Side-chain changes in a minibinder against a Megamonas DUF3850 protein

The starting design is an 85-residue minibinder with a helix and four strands, and it has no well-defined position on its target, a DUF3850 domain-containing protein from Megamonas. All structures and outcomes here are computed predictions, not measurements.

Target: MFTLNKIKFFCTKKVNDLSKNSINFKLEMNEAIEKFLKEDWGDISKEDFVMNDKALKTGDRIIAKYKCKEYKDIYIIADTVLNNNAYEHASILFVDEY

Starting design: MWDELEELAEEAFRRYGGLVLAIGAPLSFEVEFGGREVNVTLIKVPREDDDDPDDPRNARIYVNVEVEDDDGLVELLYRKFEVEN

The predicted pose of the binder on its target:
């Protein structure tokens, strides 16, 4: 199993700008991060949820999506580095930035 | 690096965590760190959705440390600290 406990988060400039200017969005983003770390992939199909659960075993890319009220929904996308059995970094971006 | 941002988040919690008086009322500031502008935000939130928000032992502090980079992505360190008692 690949761990999520070593993840370093990055976000796009647009996500960062909104998070600095909206406490409501910053809270939505932090809650999305919390869900992601608990393996709750958010507002995705059952098929994609199963794919992400399988990715924990294989090290494939994880793509989670979270509904946000302040602006647009966000993705959290995580990738592995080959030699650590861990997801090493995740990017937070609006759905229209993918 | 990332280790330095973790130390900054821990120091911010230690120095300013007690100044975050109300749930949902952030404390935010900018510091220079390694020649770069770093934004730090502390936010007090309920520990669980069903926790009593008036009990200070049911709160946690999010610390977000954000470092802007010209290369398109912003480094985001997120730490959650439990309010002690």

1. S28→R scores far above the starting design. The binder now takes a defined pose, with R28, on its first strand, hydrogen bonding to the backbone of target K20 and lying against target K20 and I23. Arginine's reach, which serine lacks, probably supplies an anchor. This variant becomes the current lead.

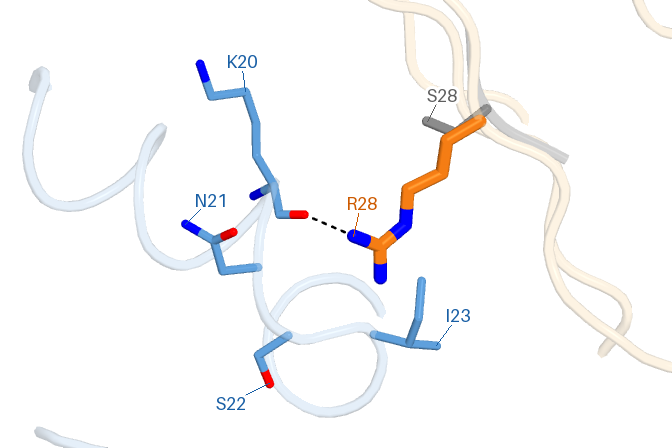
S28→R near target K20 and I23, with the old side chain gray, the new one orange and target residues blue. These views use one predicted model apiece and draw its polar contacts as dashes; some don't hold up in repeat predictions, and the text doesn't count them.

2. L73→M is predicted to destabilize the complex greatly and is dropped. On the fourth strand, L73 rests against target F10 and T12; with methionine, no reliable pose emerges. A more flexible side chain may be poorly tolerated in this particular background.

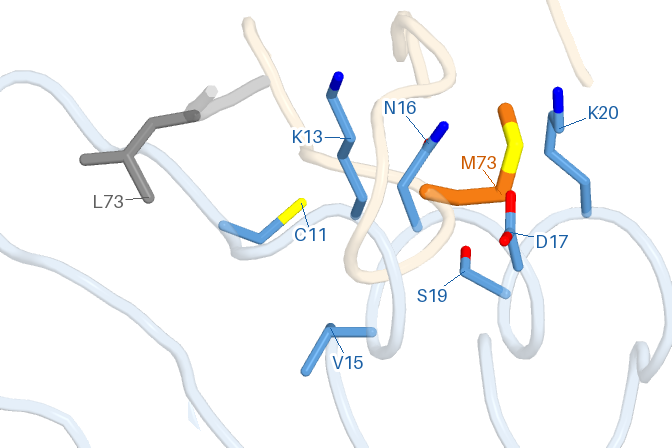
L73→M, laid onto the earlier pose, near target C11, K13 and N16.

3. W2→F + Y62→W + Y78→F scores below the current lead and is set aside. In the lead, helix residue W2 touches target K8, third-strand Y62 covers target L27 and N30, and fourth-strand Y78 meets target N30 and I33 and hydrogen bonds to E34. The variant has no settled pose, and no single change can be blamed.

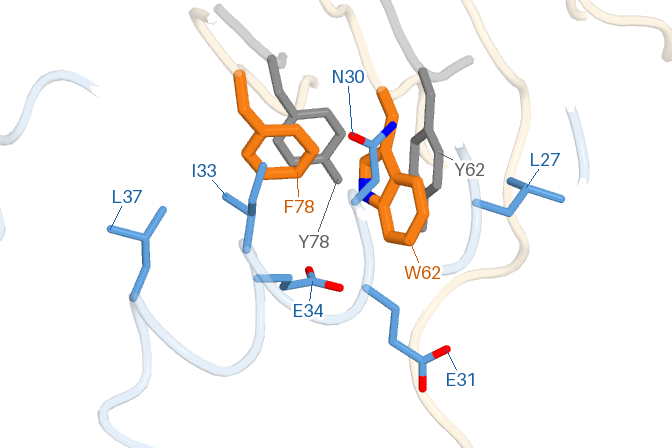
Y78→F and Y62→W near target L27, N30, I33 and E34.

4. With N64→D + L73→I, predicted affinity is much lower, and the lead stands. Third-strand N64 lies against target K26 and hydrogen bonds to target N30, while L73 meets target F10 and T12. Aspartate removes a hydrogen-bond donor and isoleucine branches nearer the backbone; either could account for the loss of a defined pose.

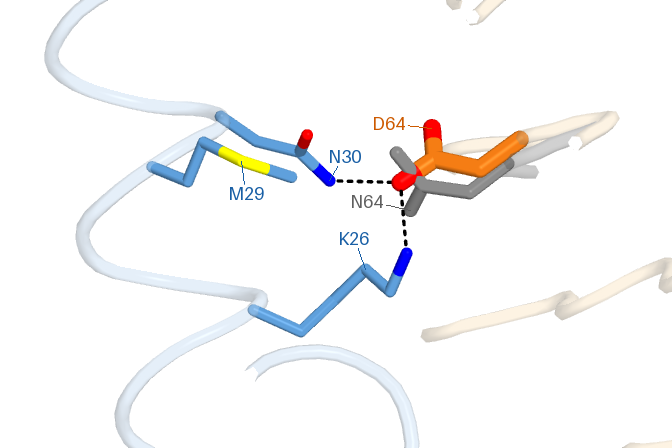
N64→D near target K26, M29 and N30.

5. E75→M is predicted to stabilize the complex and is carried forward. Both side chains contact target F10 from the fourth strand, but nonpolar methionine plausibly suits an aromatic ring better than a carboxylate does. The gain comes even though binder I43 leaves target I23 and binder E68 loses its bonds to target N16 and K20.

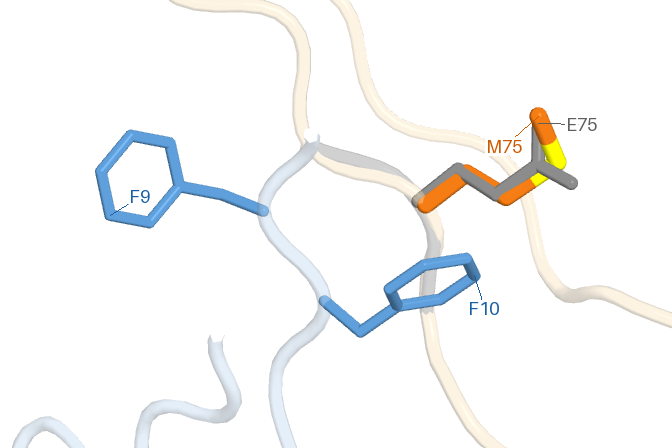
E75→M beside target F9 and F10.

6. L73→M, now alongside M75, scores about level with the current lead and is not kept. Methionine retains target F10 and T12 and adds C11. Binder N64 gains contact with target K26, while R28 loses its hydrogen bond to the target K20 backbone, possibly an even trade. The contrast with variant 2 shows how much background matters.

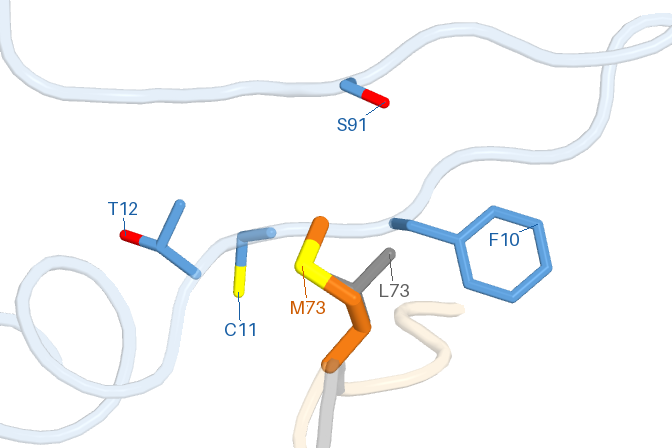
L73→M near target F10, C11 and T12.

7. W2→F gives a much lower predicted affinity and is discarded. The smaller ring touches target K8 and F10 just as tryptophan does, although binder L73 slips off target T12. These contacts do little to explain so large a drop.

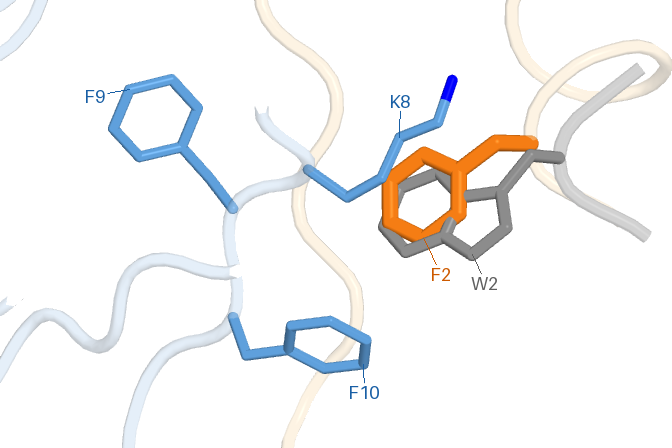
W2→F near target K8, F9 and F10.

8. M75→F scores far below the current lead, so methionine stays. Phenylalanine still meets target F10, but binder L73 again loses target T12. A rigid ring may fit this spot less readily than a flexible chain.

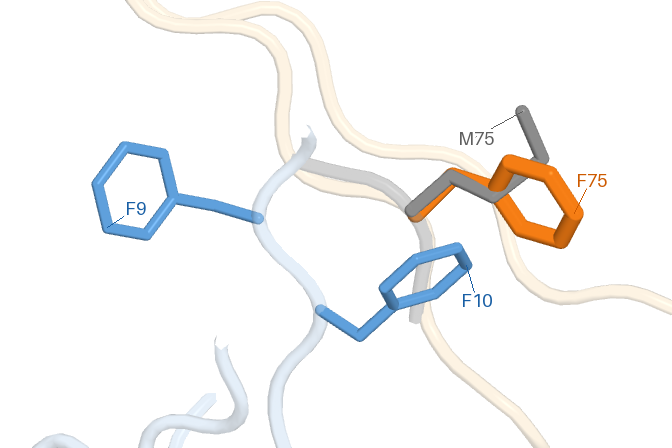
M75→F beside target F9 and F10.

9. Y78→E leaves predicted affinity essentially unchanged and is not adopted. Glutamate keeps the contact with target I33, gives up N30 and the hydrogen bond to E34, and places its negative charge near that of E34. The contacts do not explain the tolerance, but tyrosine's hydrogen bond appears dispensable.

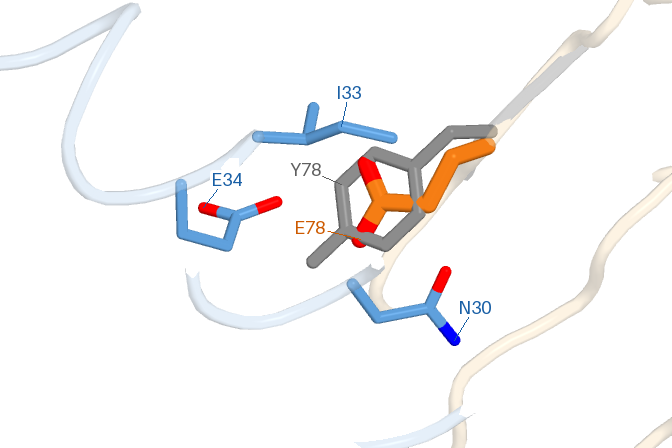
Y78→E near target N30, I33 and E34.

10. T41→K is predicted to destabilize the complex severely and is rejected. T41, on the second strand, sits against target K26, and the variant finds no dependable pose. A long, positive side chain beside a target lysine probably brings repulsion and crowding.

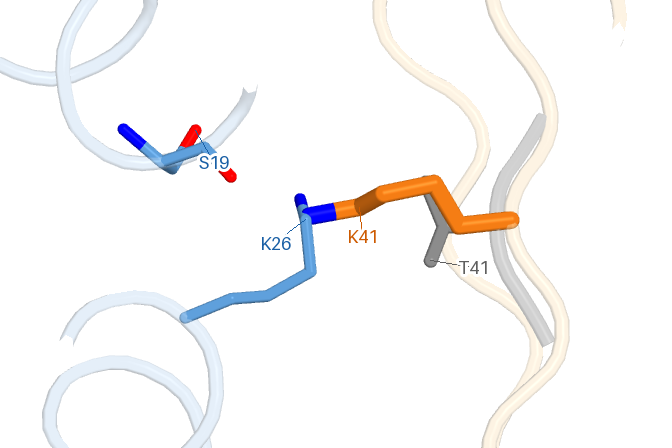
T41→K, laid onto the earlier pose, near target S19 and K26.

11. For I43→N, predicted affinity is far lower, and isoleucine is retained. Second-strand I43 nestles against target K26 and L27, whereas the asparagine variant has no clear placement. A polar amide is likely a poor partner for leucine and the hydrocarbon stem of lysine.

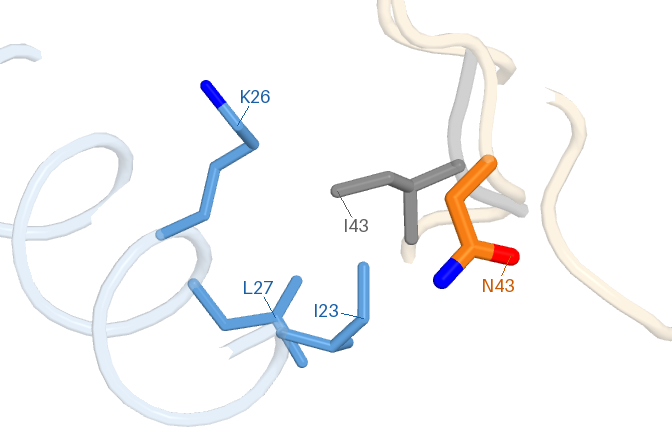
I43→N, laid onto the earlier pose, near target I23, K26 and L27.

12. R14→E + N39→D + Y78→F scores above the current lead and replaces it. Helix position 14 has no lasting target contact in either form. On the second strand, N39 only grazes target K20, whereas D39 forms a salt bridge with it. F78 keeps target N30 and I33 and exchanges E34 for nonpolar L37.

Elsewhere, binder I43 regains target I23, R60 pairs with target E34, and N64 hydrogen bonds to target K26. Charge pairing and nonpolar packing may both help, but their shares cannot be separated.

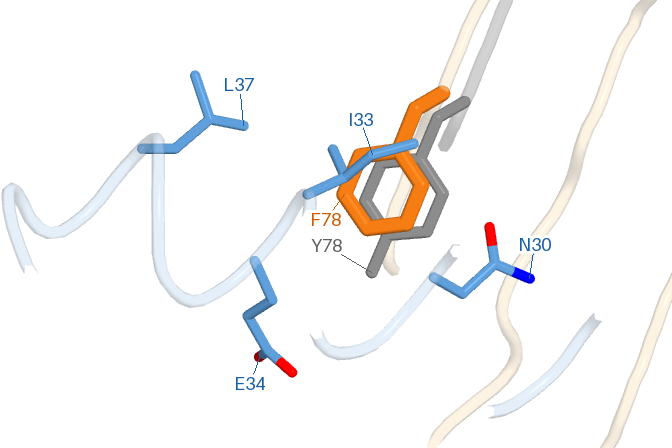
Y78→F near target N30, I33, E34 and L37.

13. Y62→F + D69→R + M75→L is predicted to destabilize the complex and goes no further. F62 still covers target N30 and E34 but cannot hydrogen bond to E34. Third-strand R69 contacts target F10 more fully than aspartate does, and L75 also meets F10, while binder W2 loses it. Binder E68 recovers its bonds to target N16 and K20, and N64 settles against target K26. The missing bond at position 62 is one possible cause of the decline.

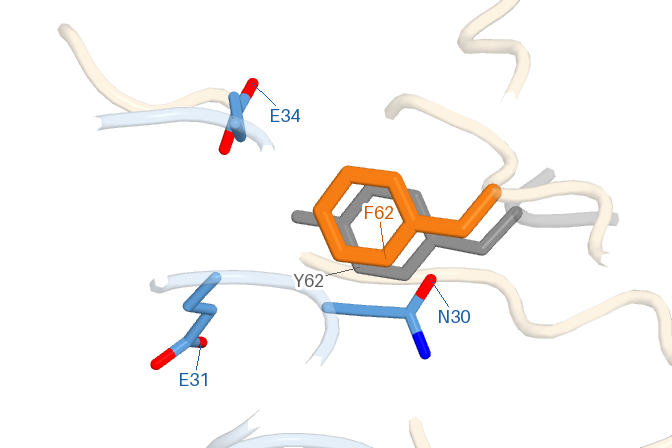
Y62→F near target N30, E31 and E34.

14. With W2→F + Y62→W, predicted affinity is higher, and the pair enters the current lead. F2 keeps target K8 and F10. W62 preserves the hydrogen bond to target E34 and spreads beyond N30 and E34 to L27 and E31. Binder P46 also reaches target L27, although the contacts that I43, R60 and N64 gained in variant 12 disappear.

The broader ring at position 62 is a plausible contributor, but it is never tested alone. Both changes also appear in variant 3, so their value seems to depend on the surrounding sequence.

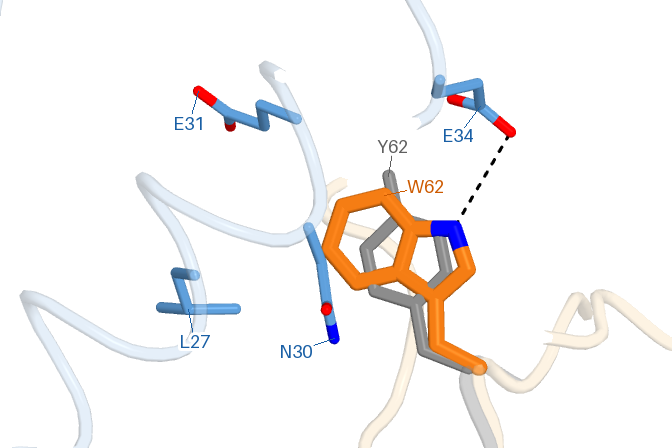
Y62→W near target L27, N30, E31 and E34.

15. F2→W + W62→R + M75→L scores far below the current lead and is abandoned. The pose becomes uncertain, and with it the contacts of positions 2 and 75 around target F10 and of position 62 along the target helix. Arginine could in principle pair with target E31 or E34, but may not replace tryptophan's flat surface. The other changes could also be responsible.

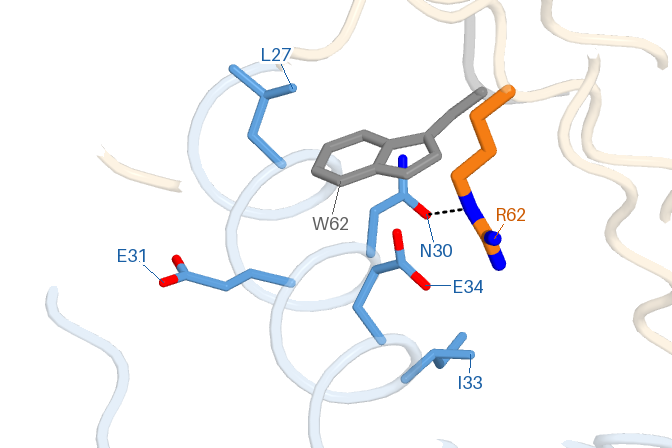
W62→R near target L27, N30, E31 and E34.

16. D39→E + R47→A + F78→H is predicted to destabilize the complex markedly, leaving the lead in place. E39 merely brushes target K20, without the salt bridge, and loop position 47 makes no persistent target contact either way. H78 hydrogen bonds to target N30 and touches I33 and E34, but loses L37. Binder F2, W62 and V74 also part from target F10, L27 and C11, respectively. The loss seems distributed and cannot be assigned to one change.

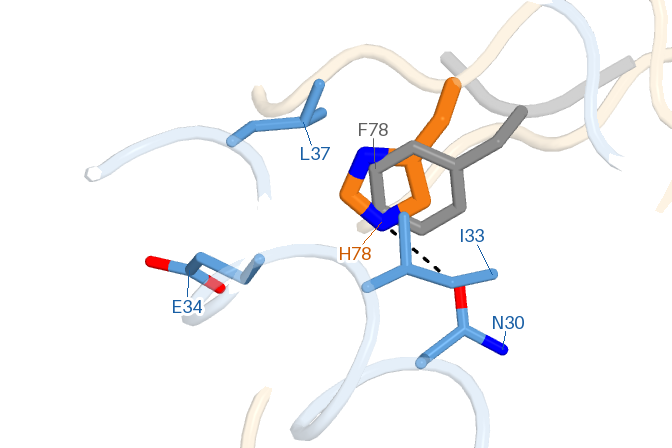
F78→H near target N30, I33, E34 and L37.

17. F2→A lowers predicted affinity and is not retained. Alanine scarcely reaches target K8 and leaves F10 altogether, while the side-chain contact with target C11 passes from binder V74 to L76. A methyl group is probably too small to cover this patch.

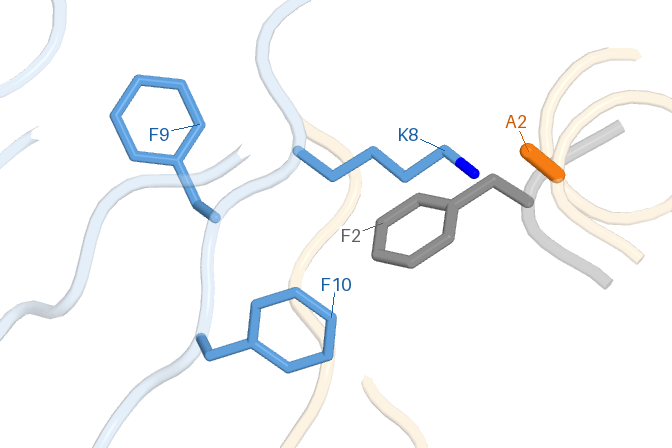
F2→A near target K8, F9 and F10.

The best design overall is variant 14, which carries W2→F + R14→E + S28→R + N39→D + Y62→W + E75→M + Y78→F. It scores far above the start and has a confidently predicted interface.

Final design: MFDELEELAEEAFERYGGLVLAIGAPLRFEVEFGGREVDVTLIKVPREDDDDPDDPRNARIWVNVEVEDDDGLVMLLFRKFEVEN

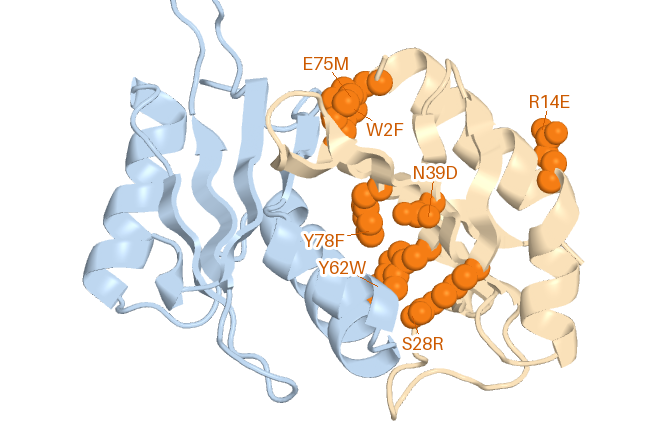
The final complex, with the target pale blue, the binder pale orange and side chains that differ from the start as orange spheres.

The predictions favor a binder that engages both the target's strand at K8–C11 and its helical surface from K20 to L37. Binder V74 and L76 pair backbone to backbone with target C11 and F9. Beside them, target F10 is best met by flexible, nonpolar methionine at position 75 and an aromatic residue at position 2, with the preferred ring depending on background.

Around target K20, the favored binder residues are arginine at 28, reaching the backbone, and aspartate at 39, pairing with the charge. Target K26 is met by small T41 and acidic E66, and target L27 by nonpolar I43 and P46. Further along, the best design uses a broad aromatic donor at 62 for target E34, asparagine at 64 for target N30, and phenylalanine against target I33 and L37 at 78, a position that also tolerates glutamate. Binder K80 adds a salt bridge to target E34.

The predictions argue against lysine at binder position 41, a polar amide at 43, phenylalanine at 75 and alanine at 2. Changes at positions 2, 62, 73 and 78 are best judged in the sequence that will carry them.